Side-chain substitutions in a minibinder against an acyl-CoA thioesterase

The target was an acyl-CoA thioesterase from Burkholderiaceae.

Target sequence: MNESSEIVVSDLPFTVRRTARWADCDPAGVVFAGRYTDYLLGAVMHFMRRIGYGTNGQAGRESGVGLPCKHMRLTFHASLYPEDVVDIRIEVGEIRTHTFDLIARACLLDGRLAFEGQFTPIAIRGDVRESTSIPAALCEALQPYRLAKEAA

Starting binder sequence: GPKFTLEFSQFPFLTAEELKEAQREAREEARKQYEEAIADASPEEREQYEEMYKAYLEESKRFSKIFSSSYPESDDGVYGFVMKIKLSS

The predicted pose of the binder on its target:
């Protein structure tokens, strides 16, 4: 079954297009608000793969560093209906010693904001569950995606 | 119009009991916010707040199950999370 309800449509700005499916909706025909966390996480997973830190990614394996979620915030602005399409843009915000922010904005194709959020990975060394400094290579991979000062 | 924010954080060094207590406190605060929000809400706003609160409850359960089954306890505690909601207008 041809399956993809989310695809990368732009590398810069990094953008994932997601189509709301009937399976995402409650009986009233509106996307259940809980599914928006899945939309955000899906876009973040695409981004992590793009920069080499997805599941079994080469950079993650070479560094021994995992990037689990330390913090996530998600703010809802508008309901989505079956077959609605959103573009979820991921940009990099502040980069700190052990953590960095991924800023998400999801807009319908007509420009209306559906939801926005922030996902903050923390660098963890392997199986020992100890935080560690963000590798220099990861910091460099994030730079092209840094949040622009002007959002027009 | 009603605004709804979910926020969660992982706290890798709480004991299992501390984590459970933090989760209970977050759920109680969410209930208080919900009750306050609907007390002053129009009927339409009340329906929106109810959907938001239900989403919080469902997501909190889902992520609790995922993390409780995915991370073994260590000498320093469990790797878990606490989910909070902020309701506003």
């Amino acid at each position: 079954m041809n399956e993809s309800s989310e695809i990368v449509v732009s590398d810069l700005p990094f953008t994932v297009r997601r189509t709301a499916r009937w399976a995402d909706c409650d009986p009233a025909g509106v996307v259940f608000a809980g599914r928006y966390t899945d939309y955000l996480l899906g876009a973040v997973m695409h981004f992590m793969r793009r920069i080499g830190y997805g599941t079994n990614g080469q950079a993650g394996r070479e560094s021994g560093v995992g990037l689990p979620c330390k913090h996530m915030r998600l703010t809802f602005h508008a309901s989505l209906y079956p077959e609605d399409v959103v573009d979820i843009r991921i940009e990099v915000g502040e980069i700190r010693t052990h953590t960095f922010d991924l800023i998400a904005r999801a807009c319908l194709l007509d420009g209306r904001l559906a939801f926005e959020g922030q996902f903050t990975p923390i660098a963890i060394r392997g199986d020992v569950r100890e935080s560690t400094s963000i590798p220099a290579a990861l910091c460099e991979a994030l730079q092209p995606y840094r949040l622009a000062k002007e959002a027009a | 119009g009603p605004k709804f924010t979910l926020e969660f954080s992982q706290f890798p060094f709480l004991t299992a009991e501390e984590l459970k207590e933090a989760q209970r406190e977050a759920r109680e605060e969410a209930r208080k916010q919900y009750e306050e929000a609907i007390a002053d809400a129009s009927p339409e706003e009340r329906e929106q707040y109810e959907e938001m609160y239900k989403a919080y409850l469902e997501e909190s359960k889902r992520f609790s199950k995922i993390f409780s089954s995915s991370y073994p306890e260590s000498d320093d505690g469990v790797y878990g999370f606490v989910m909070k909601i902020k309701l506003s207008s």

Every structure and binding outcome below was predicted from models of the complex, and none was measured.

(1) The Thr5Glu/Leu6Ala mutant was a poorer predicted binder than the starting design, its parent. In the parent's first strand, Thr5 packed against target Arg73 and hydrogen-bonded to Thr75, while Leu6 paired its backbone with target Leu74. The mutant could not be placed reliably, so its contacts were unknown, and both substitutions were dropped.

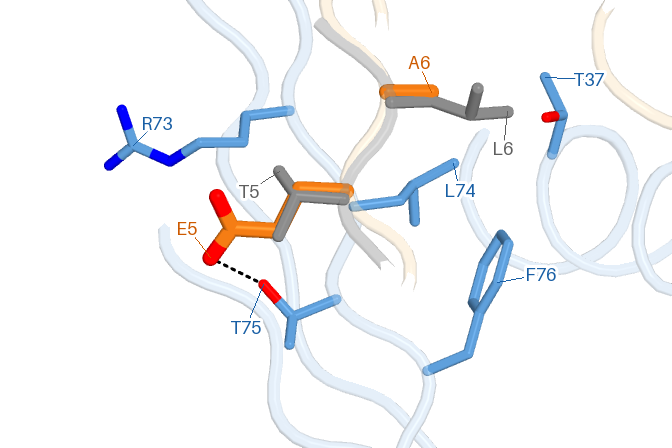
Thr5Glu and Leu6Ala near target Arg73, Leu74 and Thr75, with old side chains in gray, new ones in orange and target residues in blue. Only one of the repeated predictions is pictured each time, with dashes for its possible hydrogen bonds; the text counts only contacts that most of the models share.

(2) Thr5Tyr with Arg62Val was predicted to impair binding. Arg62, in the binder's second helix, lay near the like charge of target Arg35 but formed a hydrogen bond with Thr37 and a salt bridge with Asp38. A valine side chain can make neither bond, and tyrosine is much bulkier than threonine. Either might have mattered, but no dependable pose emerged.

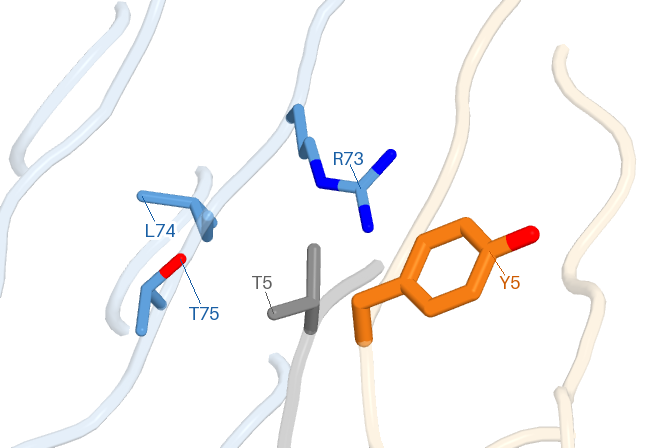
Thr5Tyr beside target Arg73, Leu74 and Thr75.

(3) Phe4Leu and Glu59Arg gave a mutant expected to be a weaker binder. Phe4 had rested on target Ala33 and Phe76, while Glu59, in the second helix, lay against Gly34 and hydrogen-bonded to Thr37. A positive charge near target Arg35 may have been unfavorable, although the mutant's placement was too uncertain to show this.

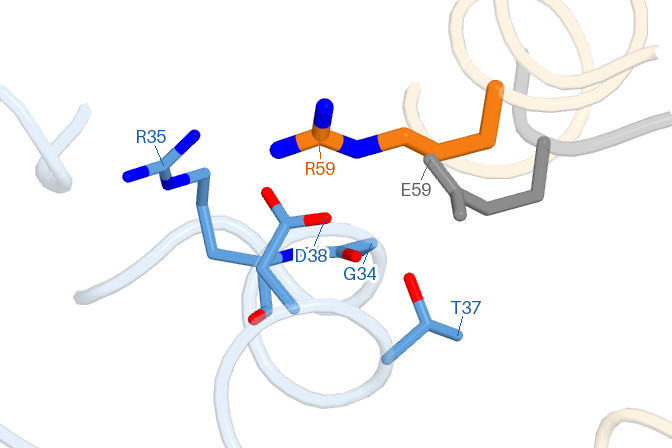
Glu59Arg with target Gly34, Arg35, Thr37 and Asp38.

(4) Combining Phe8Tyr with Glu59His produced a poorer predicted binder. Phe8, in the first strand, had packed against target Cys69 and Met72 and paired with the Met72 backbone. Tyrosine brought a hydroxyl to this largely nonpolar patch, and histidine removed the negative charge at position 59. Without a reliable pose, neither could be singled out.

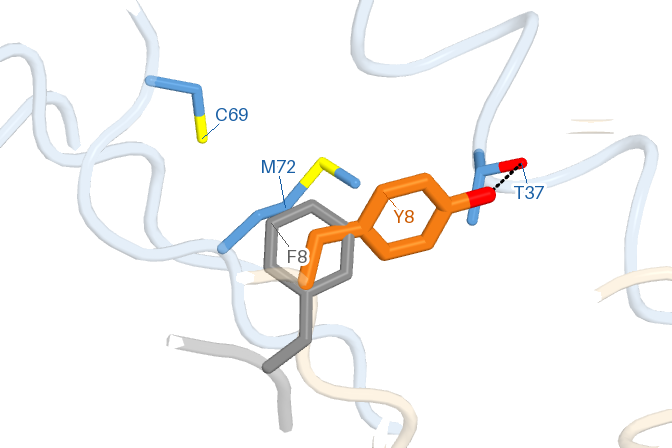
Phe8Tyr near target Thr37, Cys69 and Met72.

(5) Phe4Met with Lys54Ala was predicted to improve binding, and this mutant became the parent. Met4 kept the backbone bond and packing with target Phe76 but no longer reached Ala33. Lys54, in the second helix, had only grazed target Phe32, and alanine made no lasting contact. Binder Phe63 gained packing against target Met72. Flexible methionine may have let the surfaces settle together, though its effect was not isolated.

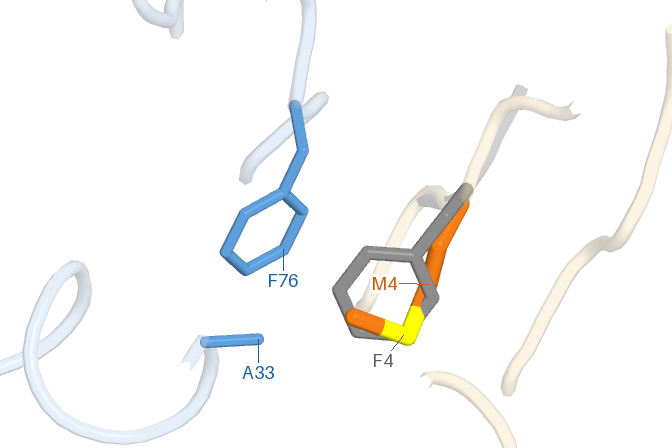
Phe4Met beside target Ala33 and Phe76.

(6) Gln10Thr together with Phe63Tyr left predicted binding about the same. Thr10, in the first strand, kept the backbone bond to target Lys70 and added a hydrogen bond to the Cys69 backbone. Tyr63, in the second helix, packed on target Thr37 and Leu41 instead of Met72. Binder Tyr71 met target Pro68, while binder Asp76 approached the like charge of target Glu130. Gains and losses may have balanced, and the parent was retained.

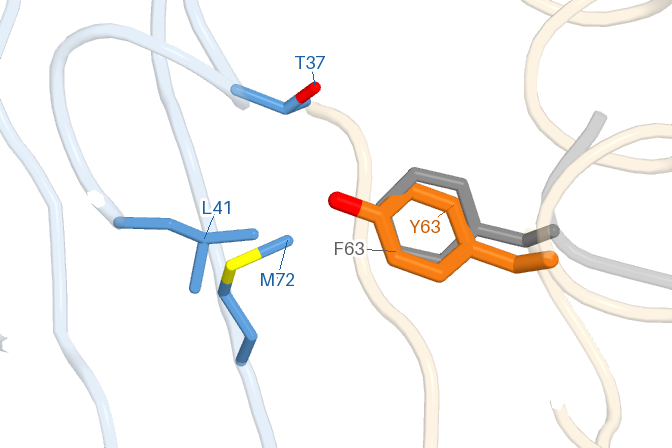
Phe63Tyr among target Thr37, Leu41 and Met72.

(7) The Lys3Trp/Glu59Phe mutant was expected to be a much weaker binder. Lys3, in the first strand, had only brushed target Phe76 and His77, whereas Glu59 had hydrogen-bonded to Thr37, which a phenylalanine side chain cannot do. Losing that bond or accommodating the large rings may have been costly, but the model gave no trustworthy arrangement.

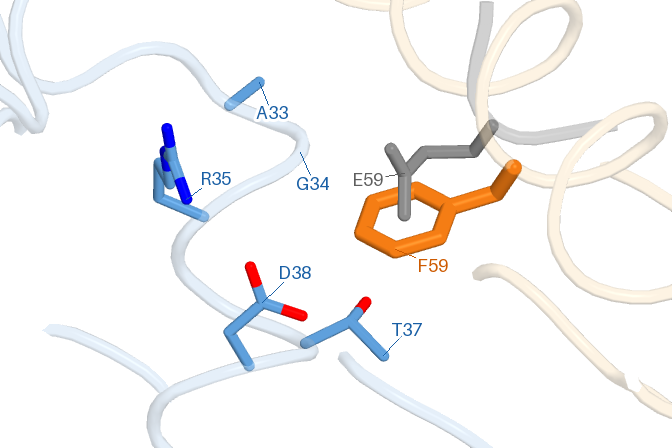
Glu59Phe near target Gly34, Arg35, Thr37 and Asp38.

(8) Glu7Lys with Glu59Asp was predicted to impair binding severely. Glu7, in the first strand, had packed against and hydrogen-bonded to target His71, and lysine placed a positive charge on a strand facing target Arg73. Aspartate kept the charge at position 59 but may have been too short to reach target Thr37. Both explanations remained tentative because the pose was unresolved.

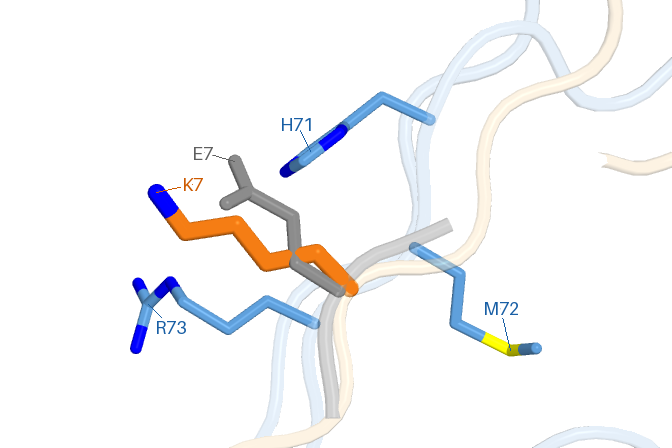
Glu7Lys beside target His71, Met72 and Arg73.

(9) Leu6Asp and Gln10Glu yielded a far poorer predicted binder, for which no reliable complex was obtained. In the parent, Leu6 paired with target Leu74 and packed against Phe76, and Gln10 paired with Lys70. Aspartate forms strands poorly and is costly to bury beside nonpolar residues, which made it a plausible, though unproven, cause.

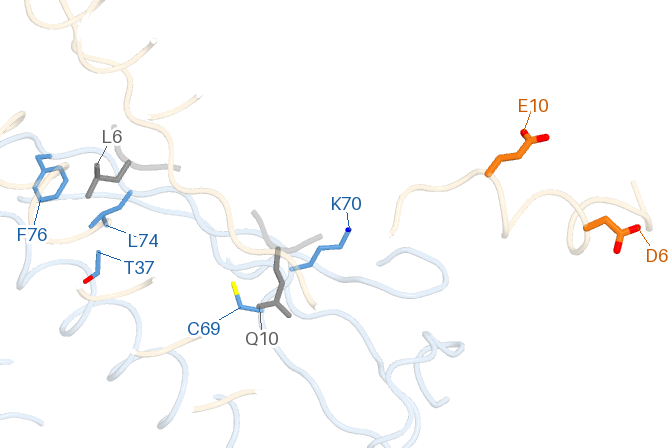
Leu6Asp and Gln10Glu, laid onto the parent's pose, with target Cys69, Lys70, Leu74 and Phe76.

(10) The Phe8Thr/Glu59Tyr mutant was expected to be a weaker binder. Thr8 retained the backbone bond and packing with target Met72 but lost Cys69. Tyr59 packed against target Gly34, Thr37 and Asp38 and hydrogen-bonded to Asp38 and the Gly34 backbone, giving up the bond to Thr37. These new contacts apparently did not offset the loss of glutamate, the smaller and more polar residue at position 8, or both.

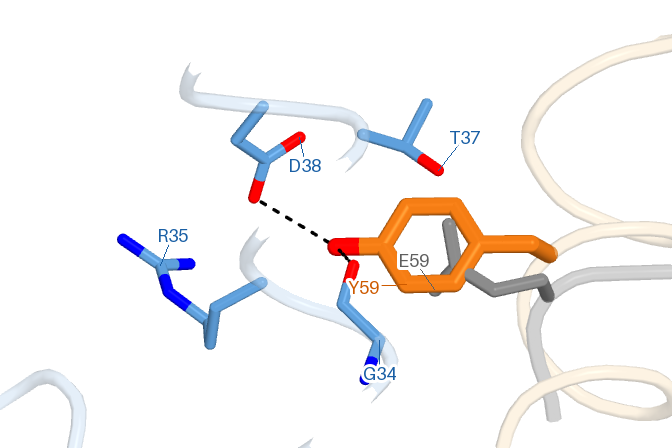
Glu59Tyr with target Gly34, Arg35, Thr37 and Asp38.

(11) Ala55Tyr with Pro72Leu was predicted to impair binding. Ala55, in the second helix, had fitted against target Phe32 and Ala33. Tyrosine instead contacted Ala33, Gly34 and Phe76 and hydrogen-bonded to Thr37. Binder Gln10 gained packing on target Lys70, but binder Glu58 lost target Phe32, suggesting that the ring displaced the helix. In a binder loop, Leu72 lost the proline's faint contact with target Arg129.

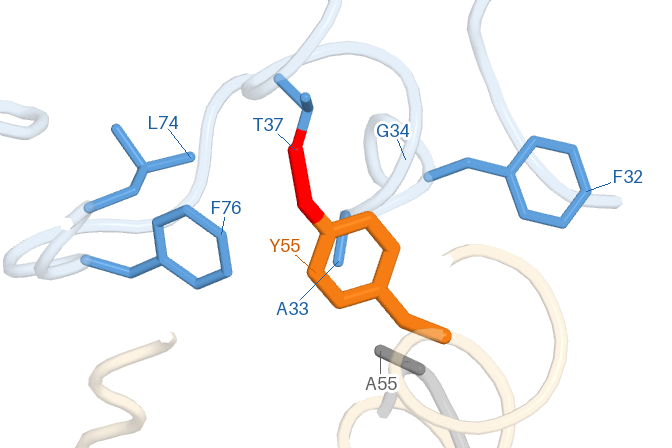
Ala55Tyr near target Phe32, Ala33, Gly34, Thr37 and Phe76.

(12) Gln10Thr combined with Met52Phe gave a far better predicted binder, which became the parent. Met52, in the second helix, had made no persistent contact, whereas Phe52 packed against target Ala33 and Phe76. Binder Glu51 gained packing on target Phe32 and a hydrogen bond to the Ala33 backbone, and Thr10 added hydrogen bonding with target Lys70. Since Gln10Thr had brought no net gain in mutant 6, filling the nonpolar patch seemed the likelier cause, though Met52Phe was never tested alone.

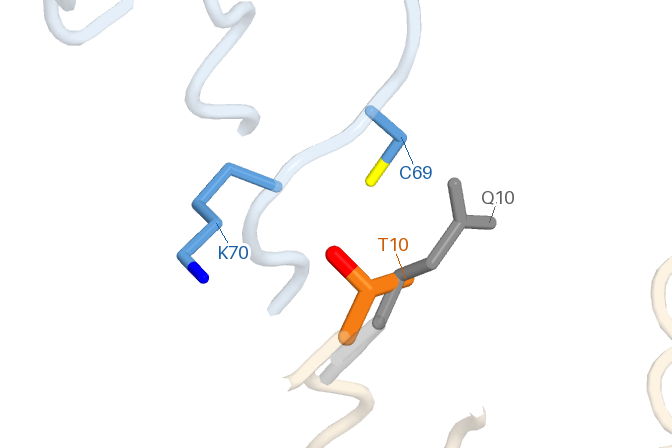
Gln10Thr beside target Cys69 and Lys70.

(13) The Thr5Ala/Leu6Ala mutant was expected to be a much weaker binder, and its position on the target was uncertain. Alanine removed the side chain through which Thr5 had engaged target Arg73 and Thr75. It could in principle preserve the backbone bond from position 6 to target Leu74, but it favors strands less than either original residue, so the pairing may have been destabilized.

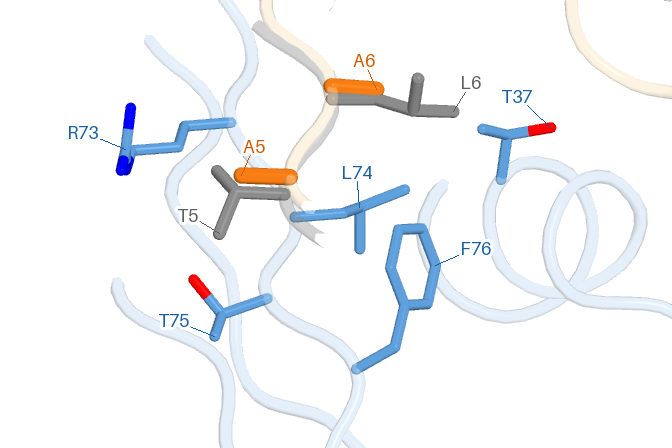
Thr5Ala and Leu6Ala opposite target Arg73, Leu74, Thr75 and Phe76.

(14) Phe8Leu with Ser9Thr was predicted to improve binding, and both were carried into the new parent. Leu8 kept the backbone bond and packing with target Met72 but released Cys69, whose backbone now hydrogen-bonded to Tyr79 in a binder loop. Thr9, like serine, only skimmed target Lys70 and His71. Leucine may have made room for Tyr79 while staying nonpolar, and threonine may have steadied the strand.

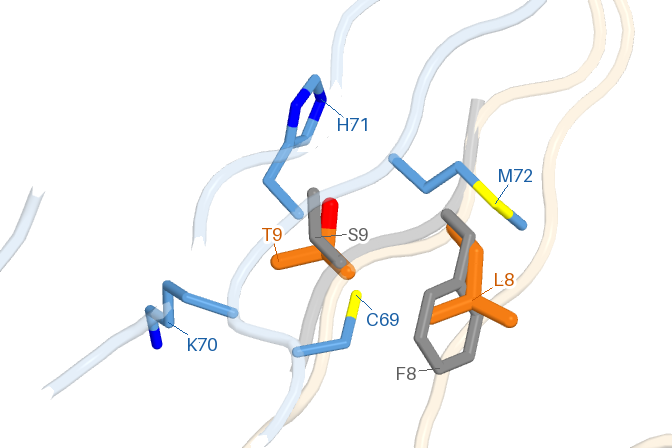
Phe8Leu and Ser9Thr along target Cys69, Lys70, His71 and Met72.

(15) The reversion Leu8Phe, paired with Tyr79Asp, gave a poorer predicted binder. Phe8 regained packing on target Cys69, but Asp79 made no stable contact, so the hydrogen bond to that residue's backbone disappeared. Binder Phe63 also lost target Leu41. This was consistent with leucine and tyrosine suiting the site together, without separating their contributions.

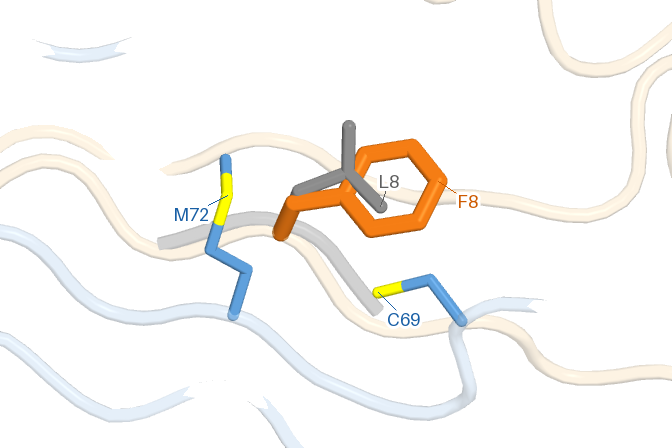
Leu8Phe beside target Cys69 and Met72.

(16) Arg24Lys with Phe63Tyr made no appreciable difference to predicted binding, and neither was kept. Position 24, in the binder's first helix, had no lasting target contact with either side chain. Tyr63 retained target Met72 but lost Leu41. Together with mutant 6, this suggested that either aromatic ring was tolerated there.

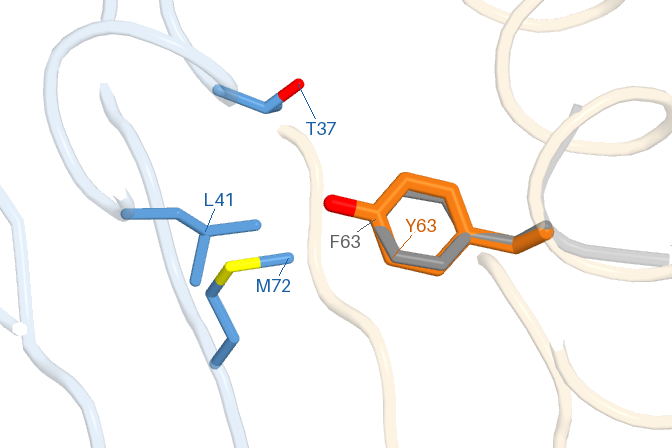
Phe63Tyr near target Thr37, Leu41 and Met72.

(17) The Lys3Ser/Glu51Leu mutant was expected to be a weaker binder. Ser3 still grazed target Phe76 but no longer His77. Leucine removed the close approach of Glu51 to the like charge of target Asp26, yet made no steady contact itself. Binder Glu59 also lost a salt bridge with target Arg35 that was present in the parent, which may have outweighed any relief from repulsion.

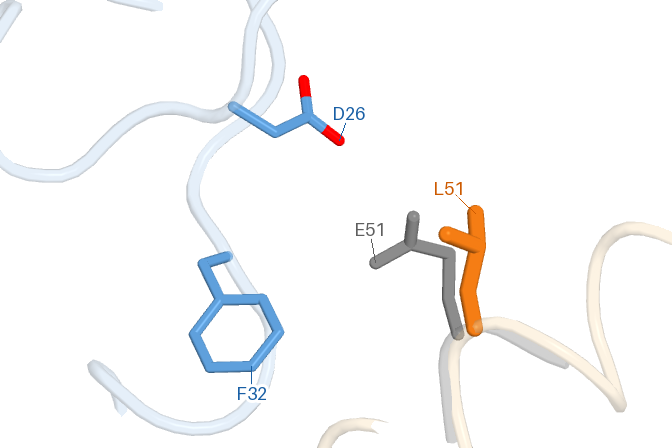
Glu51Leu near target Asp26 and Phe32.

(18) Met4Leu with Thr10Gln was predicted to impair binding. Leu4 kept both the backbone bond and packing with target Phe76. Gln10 packed on target Lys70 but lacked threonine's side-chain bonds to the Cys69 and Lys70 backbones. Binder Leu6, Glu7 and Ser74 gained contacts with target Phe76, Arg73 and Arg129, respectively. However, binder Phe52 lost target Phe76 and binder Tyr79 lost target Cys69, and these losses may have mattered more.

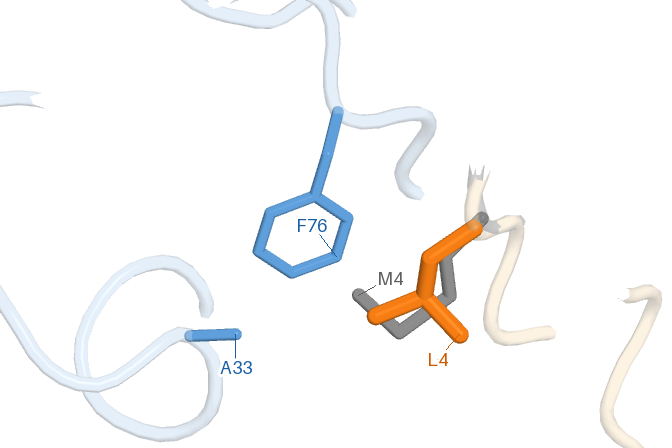
Met4Leu beside target Ala33 and Phe76.

The best design was mutant 14, which carried Phe4Met, Phe8Leu, Ser9Thr, Gln10Thr, Met52Phe and Lys54Ala. It was a far better predicted binder than the starting design, and its interface was modeled with confidence.

Final binder sequence: GPKMTLELTTFPFLTAEELKEAQREAREEARKQYEEAIADASPEEREQYEEFYAAYLEESKRFSKIFSSSYPESDDGVYGFVMKIKLSS

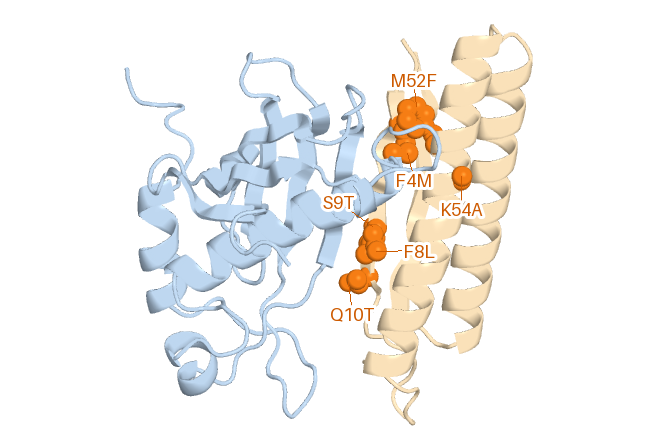
The final complex, with the target in pale blue, the binder in pale orange and side chains that differ from the start as orange spheres.

Because substitutions came in pairs, the preferences at individual positions remained inferences. The predictions favored a binder strand paired through positions 4, 6, 8 and 10 with target Phe76, Leu74, Met72 and Lys70. Nonpolar Met4, Leu6 and Leu8 suited this strand, with Thr5 facing target Arg73 and Thr75 and Glu7 engaging His71. Binder Thr10 and Tyr79 supplied hydrogen bonds to the target backbone around Cys69.

Along the second helix, the predictions favored aromatic Phe52 over target Ala33 and Phe76, small Ala55 beside Phe32, and an aromatic residue at position 63 near Leu41 and Met72. Charged side chains suited the polar patch, with binder Glu59 meeting target Arg35 and Thr37 and binder Arg62 meeting Thr37 and Asp38. The models argued against replacing Glu59 or Thr5, shortening Leu6, reversing the charge at position 7 or adding bulk at position 55. New contacts were often not enough when established ones were lost.